The binder covers a face of UPF0145 protein BJF95_09690, from the Rhizobium/Agrobacterium group, where a β-strand runs alongside a helix and small hydrophobic side chains mix with glutamates. It is a 122-residue nanobody, numbered sequentially along its chain rather than by an antibody scheme. All structures and binding effects described here are computed, not measured.

Target sequence: MILTTSIDIPNRKIDRVVSIVANEVAIGLNIFKDIANNWRGFIGGRSSTSEKALKEARNACLEGLKHEAAEAGANAVIAVNVNYSQISTTGSGDILFIAATGTAVVLQEQ

Starting nanobody: QVQLVESGGGLVQPGGSLRLSCAASGFAIYVVAMGWYRQAPGKQRELVARFRNVFPPEYADSVKGRFTISGDNAKNTVYLQMNSLKPEDTAVYYCNANPNQFADSDSGYGYWGQGTQVTVSS

Predicted structure:
Amino acid sequence: MILTTSIDIPNRKIDRVVSIVANEVAIGLNIFKDIANNWRGFIGGRSSTSEKALKEARNACLEGLKHEAAEAGANAVIAVNVNYSQISTTGSGDILFIAATGTAVVLQEQ
Amino acid sequence: QVQLVESGGGLVQPGGSLRLSCAASGFAIYVVAMGWYRQAPGKQRELVARFRNVFPPEYADSVKGRFTISGDNAKNTVYLQMNSLKPEDTAVYYCNANPNQFADSDSGYGYWGQGTQVTVSS
Repeated sequence: MILTTSIDIPNRKIDRVVSIVANEVAIGLNIFKDIANNWRGFIGGRSSTSEKALKEARNACLEGLKHEAAEAGANAVIAVNVNYSQISTTGSGDILFIAATGTAVVLQEQ
Repeated sequence: QVQLVESGGGLVQPGGSLRLSCAASGFAIYVVAMGWYRQAPGKQRELVARFRNVFPPEYADSVKGRFTISGDNAKNTVYLQMNSLKPEDTAVYYCNANPNQFADSDSGYGYWGQGTQVTVSS
């Protein structure tokens, strides 16, 4: 399934717009202590483990977006937007929050 | 490629214990909702336990205090420790990964393993 931030896809016609689709991923930042705690002081609070977790979260968020679009009968998602936030919580540590939105469409068969 | 591989099922006497494992590949378990579901013959599939890193674990009322779900992020594996097993726990146990962490537990959405049989009989 094609995902794009564009409103169109080169050489593909949109037969119809199906719906808005969205998905969200939340990660408790305490998991980074379990995986790469030894490197936090060395890297100054930014770590390759944090960058990997962001990529995993974005990929999972986009996979959920695809699945929502497929359930709605779409074969592509256009106008995809991905937003990243960090949410402070009482007593639980910070949460990394990724949200994706898009327009589910049916592309004409080639 | 997403895969979920369950193991640890088998035959056990009432009061016994088993530990189920679900090894995941193609995604990190901490970015999705991981769950154990079970289906007995002639019954609907039901949630047993659900693990989401930003929420407390969820359990079906029938297994609270006996079953424990946990995750090992380094091994990318989710476990179900089943203690004090009863004949009514007999079912095929399925691992599920749902990329929508906020979906209802009965949505049927996501990736499923092939299941592992648990049989509790004297």

At the outset, CDR1 lies against the target's helix around Glu56 and the neighboring strand. CDR2 meets that strand from Ala26 to Gly28, and CDR3 stretches from its Asn23 and Glu24 across to Gly64 and His67 on the helix. Each design is built on the reference, the best so far, and compared with it. Mutations are always in the binder.

Computationally, the binder carrying Val31Thr/Asn100Phe/Tyr109Phe binds less well than the starting reference. In that reference, Val31 of CDR1 nestles among the target's Val25, Ile27, Glu56, Ala57 and Ala60, while in CDR3 Asn100 grazes the target's Asn23 and Tyr109 rests against its His67. The variant cannot be placed reliably on the target, so its contacts are unknown, and no one mutation can be blamed.

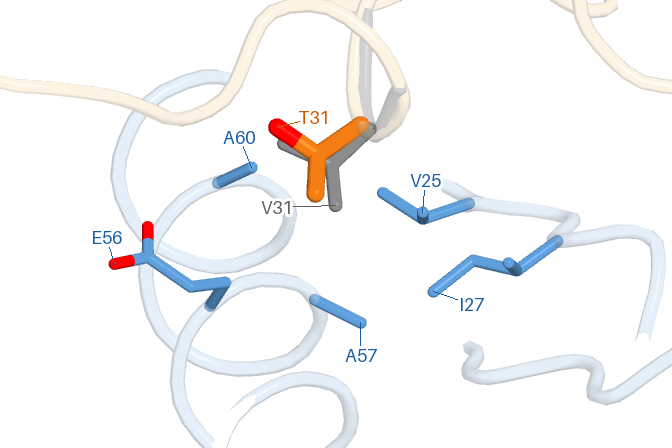
Val31Thr, overlaid on the reference pose near the target's Val25, Ile27, Glu56, Ala57 and Ala60, with the old side chain gray, the new one orange and target residues blue. Here and below, any dashes link polar atoms that lie close in one sampled model; the text follows the consensus of the predictions, so the two can differ.

If Val31Ser were made alone, binding would probably be compromised. Again the prediction settles on no dependable arrangement. Serine is smaller and more polar than valine, so it plausibly leaves the largely nonpolar hollow between the target's strand and helix underfilled. Val31 stays.

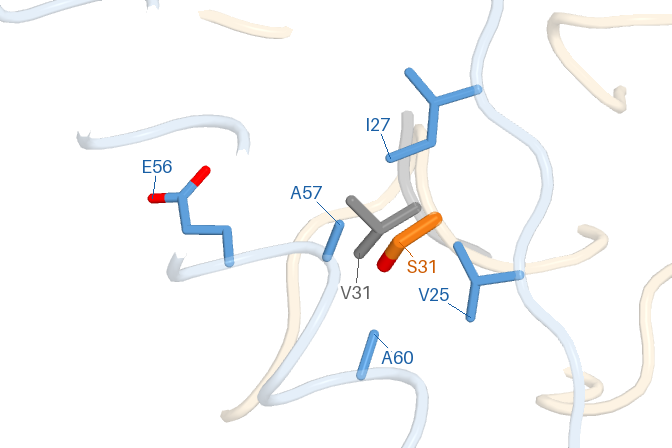
Val31Ser with the target's Val25, Ile27, Glu56, Ala57 and Ala60.

The Asn100Arg variant, set against the reference, is predicted to be a stronger binder. Where asparagine only brushes the target's Asn23, arginine lies along the helix at Gly64 and forms a salt bridge with Glu71. Nearby, the binder's Pro99 gains contact with the target's Glu63, Tyr111 hydrogen-bonds to that same glutamate, and Phe102 meets the target's Val25. A long, positive side chain appears to suit this acidic stretch of helix, and this design becomes the reference.

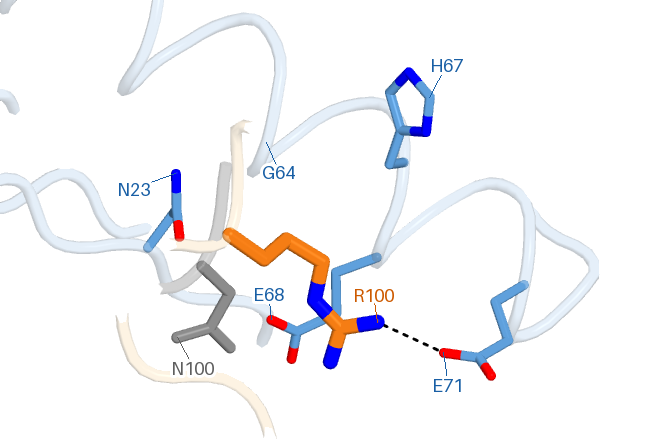
Asn100Arg with the target's Asn23, Gly64, His67, Glu68 and Glu71.

The Phe27Lys variant's predicted grip on the target is much looser than before. Phe27 in CDR1 has only a glancing contact with the target's Glu56, and the lysine variant yields no trustworthy pose. So little contact does not explain so large a loss. Phenylalanine here often supports the fold of CDR1 in nanobodies, which may be why it is kept at such an advantage.

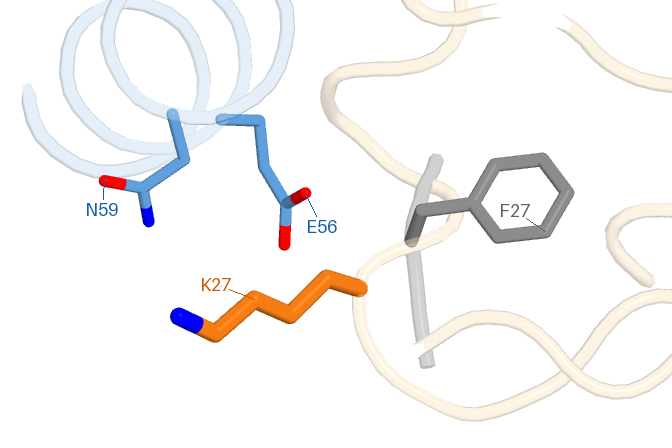
Phe27Lys, overlaid on the reference pose, with the target's Glu56 and Asn59.

Computationally, the binder carrying Pro99Phe compares favorably with the reference. Proline in this CDR3 position touches the target's Glu63, Gly64 and His67. Phenylalanine lies against Ala60 and Glu63 instead, and retains the backbone hydrogen bond to the target's Asn23. The binder's Tyr111 trades its packing against Glu63 for His67, while Tyr30 loses touch with the target's Ile35. The broad ring may cover the helix near Ala60 better than proline can. Phe99 joins Arg100 in the reference.

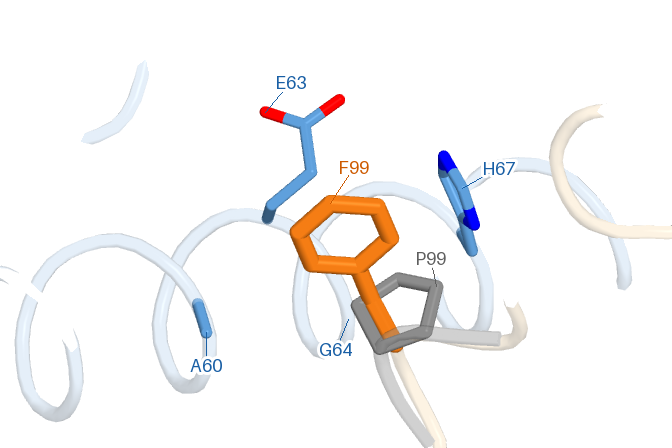
Pro99Phe with the target's Ala60, Glu63, Gly64 and His67.

If Gln101Asp were made, binding would probably be severely compromised. Gln101 in CDR3 hydrogen-bonds to the backbone of the target's Ala26. Aspartate gives that up, and although it makes a backbone hydrogen bond to Asn23, it sits against the like-charged Glu24. The binder's Phe102 also comes away from the target's Ala26 and Phe97, and Val31 from its Ile27. Charge repulsion on top of a lost anchor is the likely cause, and glutamine remains.

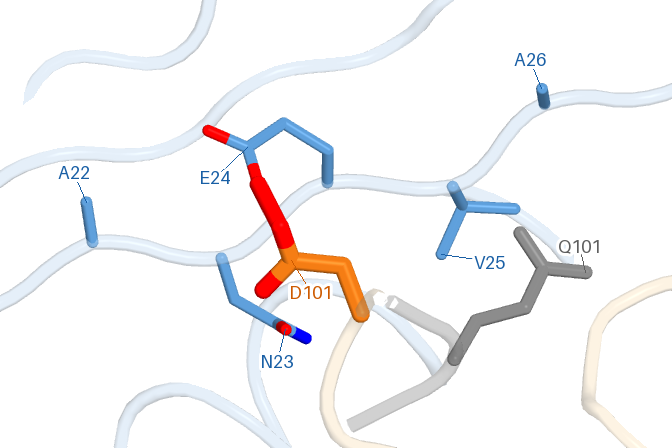
Gln101Asp with the target's strand from Ala22 to Ala26.

The Asp104Pro/Ser107Arg/Tyr109Gly variant is predicted to be a stronger binder than the reference. None of the three new CDR3 residues touches the target consistently, and of the old ones only Tyr109 does, by this stage at Glu71. The binder's Val31 also loses contact with the target's Ile27, so the contacts do not account for the gain. A changed loop shape or a more positive charge near an acidic surface could contribute, but the mutations are not tested separately. All three pass into the reference.

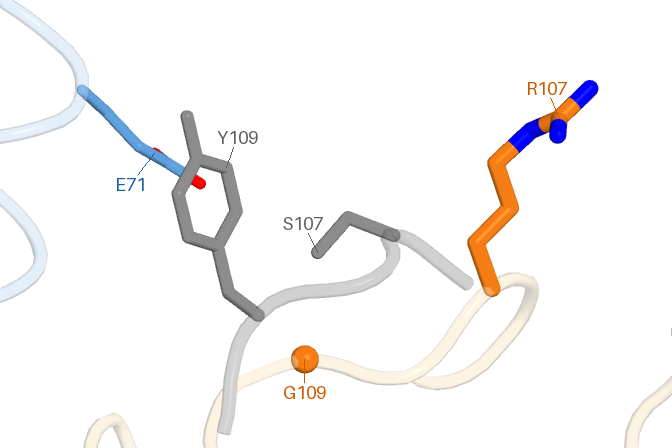
Tyr109Gly and Ser107Arg with the target's Glu71.

The Gln101Val variant's modelled hold is looser than the reference's. Valine has no polar group to offer the backbone of the target's Ala26 and only skims Asn23 and Glu24, while the binder's Phe102 again slips off Ala26. Both replacements of Gln101 thus lose the same hydrogen bond, suggesting that it matters even without a charge clash.

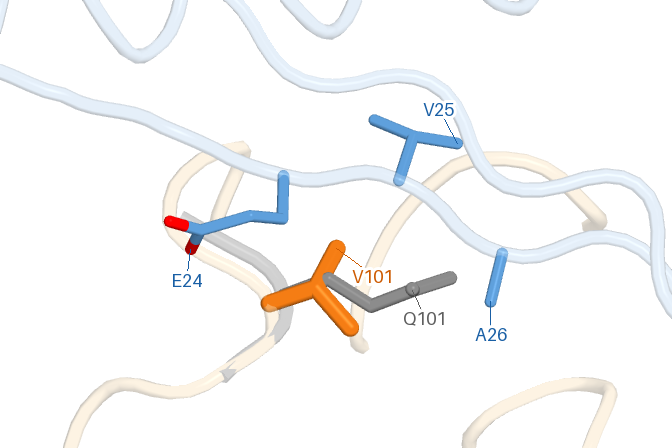
Gln101Val with the target's Glu24, Val25 and Ala26.

Computationally, the binder carrying Phe99Lys binds far less well than the reference. Lysine preserves the backbone bond to the target's Asn23 and the contact with Glu63, but it leaves Ala60 and forms no salt bridge. The hydrogen bond from the binder's Tyr111 to Glu63 also disappears. Despite the glutamate next door, this position seems to need nonpolar coverage more than positive charge.

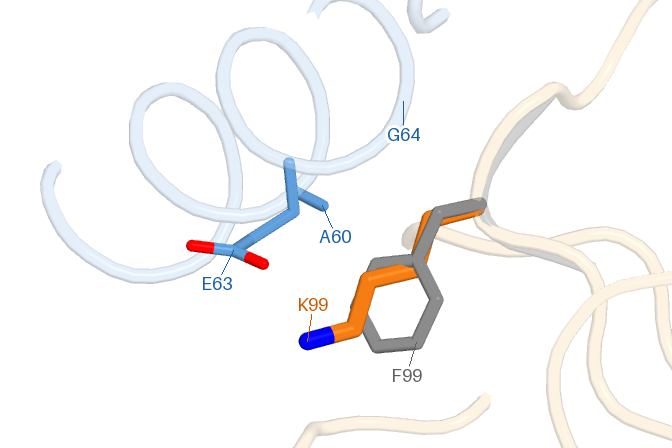
Phe99Lys with the target's Ala60, Glu63 and Gly64.

If Gly110Trp were made, binding would probably be much the same. Glycine in this CDR3 position hardly reaches the target's His67, whereas tryptophan spreads over His67, Ala70 and Glu71 and hydrogen-bonds to Glu71. The binder's Phe99 picks up His67 too. The added contacts bring no evident benefit, perhaps because they lie at the rim of the site, and the reference keeps glycine.

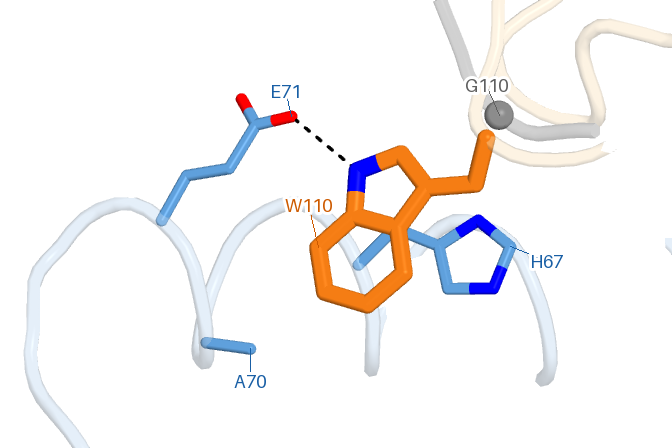
Gly110Trp with the target's His67, Ala70 and Glu71.

The Phe99Ile variant, set against the reference, is expected to be a weaker binder. Isoleucine keeps the target's Ala60 and Glu63 and adds Gly64 and His67, and the binder's Phe102 gains the target's Val25. However, the backbone hydrogen bond to Asn23 is lost, as is the bond between the binder's Tyr111 and Glu63. Hydrophobicity alone is apparently not enough: of the residues tried here, only phenylalanine covers Ala60 while preserving both bonds.

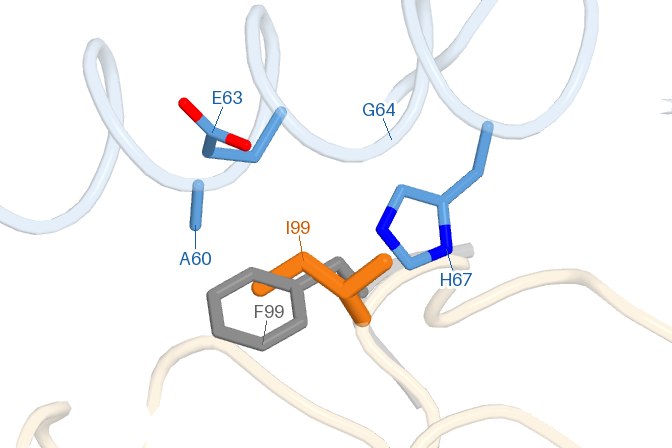
Phe99Ile with the target's Ala60, Glu63, Gly64 and His67.

The Arg100Lys variant's predicted grip is about as tight as before. In the current reference, arginine lies over the target's Gly64 and forms salt bridges with Glu68 and Glu71. Lysine reproduces these and also leans on Glu68. What counts is probably a positive charge with enough reach, whichever group carries it. Arginine is retained.

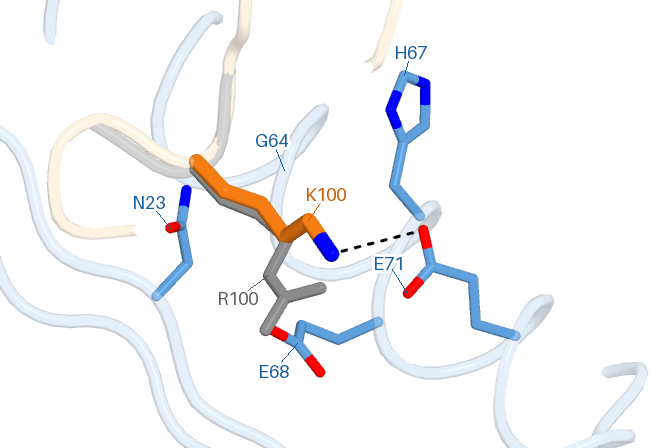
Arg100Lys with the target's Asn23, Gly64, His67, Glu68 and Glu71.

Computationally, the binder carrying Asn53Lys compares unfavorably with the reference. Asn53 in CDR2 hydrogen-bonds to the backbone of the target's Gly28 and touches its Ile31. Lysine exchanges both for a salt bridge with the target's Asp34, and the binder's Tyr30 gains contact with Ile35. That ion pair, probably exposed to water, seems a poor substitute for a short amide fitted to the backbone.

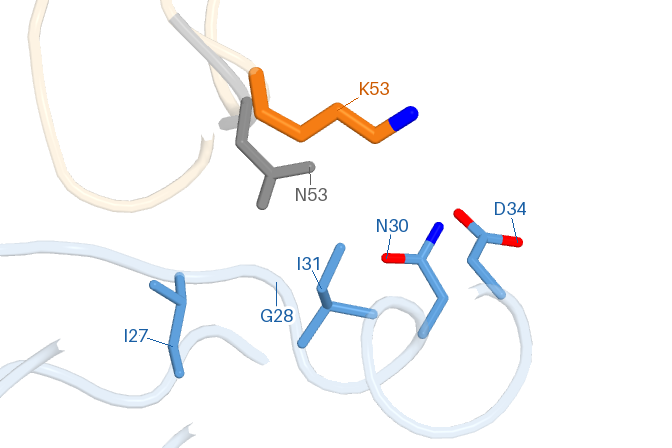
Asn53Lys with the target's Ile27, Gly28, Asn30, Ile31 and Asp34.

If Phe27Tyr/Tyr30Trp/Phe102Tyr were made, binding would probably suffer badly. In CDR1, Tyr27 grazes the target's Glu56 just as phenylalanine does, while Trp30 keeps the target's Ile31 but moves from its Ala53 to Ile35. In CDR3, Tyr102 holds the target's Glu24 but loses Ala26 and Phe97, and neighboring Gln101 no longer bonds to the Ala26 backbone. Loosening along the strand is a plausible cause, though the loss cannot be assigned to one mutation.

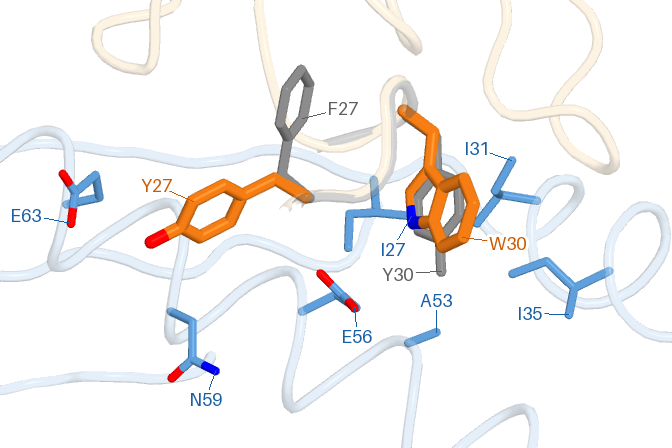
Tyr30Trp and Phe27Tyr with target residues including Ile31, Ile35, Ala53 and Glu56.

The Phe99Pro/Arg100Asn/Phe102Arg variant is predicted to be a much weaker binder than the reference. It undoes two earlier gains, with Pro99 leaving the target's Ala60 and Asn100 forfeiting the salt bridges to Glu68 and Glu71. Arg102 pairs with the target's Glu24 but abandons Ala26 and Phe97. The new salt bridge does not rescue the design, although its own effect cannot be separated from the reversions.

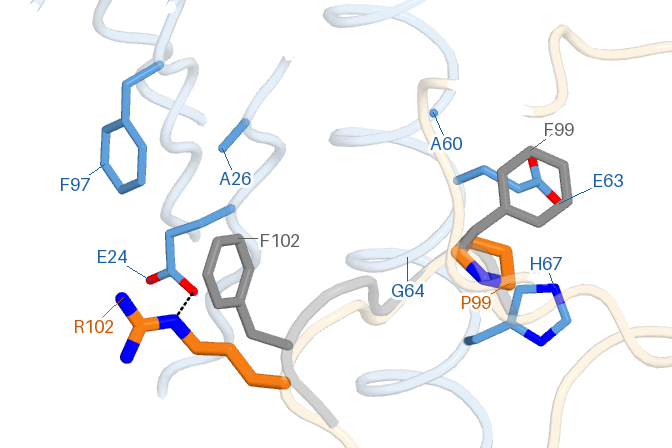
Phe99Pro and Phe102Arg with target residues including Glu24, Ala26, Ala60, Glu63 and Phe97.

The Val31Tyr variant's computed grip is looser than before. Tyrosine keeps the target's Glu56 and Ala57, swaps Ala60 for Ile27 and hydrogen-bonds to the backbone of the target's Ala53, but the binder shifts its seating. Its Ala28 loses both the backbone hydrogen bond and the packing at Glu56, and its Tyr30 leaves the target's Ala53 for a hydrogen bond to the Gly28 backbone. Taken with serine, this suggests a hollow sized for valine, which a large ring enters only by displacing CDR1.

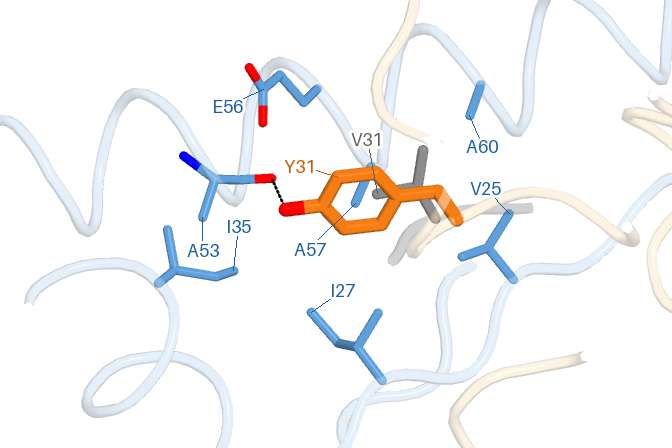
Val31Tyr with target residues including Ile27, Ala53, Glu56, Ala57 and Ala60.

Computationally, the binder carrying Val54Thr binds comparably to the reference. Threonine, close to valine in shape, maintains this CDR2 position's contacts with the target's Ala26 and Ile27 and loses only Ile95. The site appears to tolerate a hydroxyl without rewarding it, so valine stays.

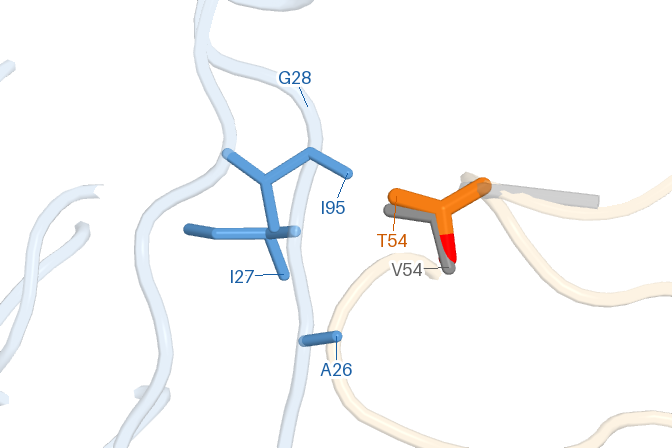
Val54Thr with the target's Ala26, Ile27, Gly28 and Ile95.

The best design overall carries Pro99Phe/Asn100Arg/Asp104Pro/Ser107Arg/Tyr109Gly, all in CDR3. It is predicted to bind far better than the starting nanobody, and its interface is modelled with confidence.

Final nanobody: QVQLVESGGGLVQPGGSLRLSCAASGFAIYVVAMGWYRQAPGKQRELVARFRNVFPPEYADSVKGRFTISGDNAKNTVYLQMNSLKPEDTAVYYCNANFRQFAPSDRGGGYWGQGTQVTVSS

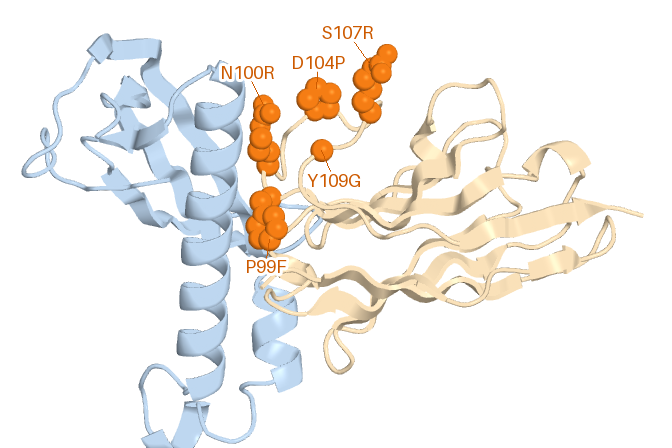
The whole final complex, with the target pale blue, the binder pale orange and side chains that differ from the start as orange spheres.

Against this target, the predictions favor a binder that holds both helix and strand. On the helix, they favor a compact nonpolar valine at binder position 31 against Ala57 and Ala60, phenylalanine at 99 over Ala60 and Glu63, and arginine or lysine at 100 reaching Glu68 and Glu71. The binder's Ala28 backbone and Tyr111 add hydrogen bonds to the target's Glu56 and Glu63. Along the strand, they favor the amides of Asn53 and Gln101 bonded to the target's backbone at Gly28 and Ala26, with valine or threonine at binder position 54. Phe27 is worth keeping despite its slight contact, and so are Tyr30 and Phe102, though these last two are changed only in combination.

The predictions disfavor a negative charge beside the target's Glu24, a small polar or bulky residue at binder position 31, and lysine at 27, 53 or 99. Extra bulk at 110 earns nothing, and new contacts are generally a poor trade when they cost a hydrogen bond to the target's strand.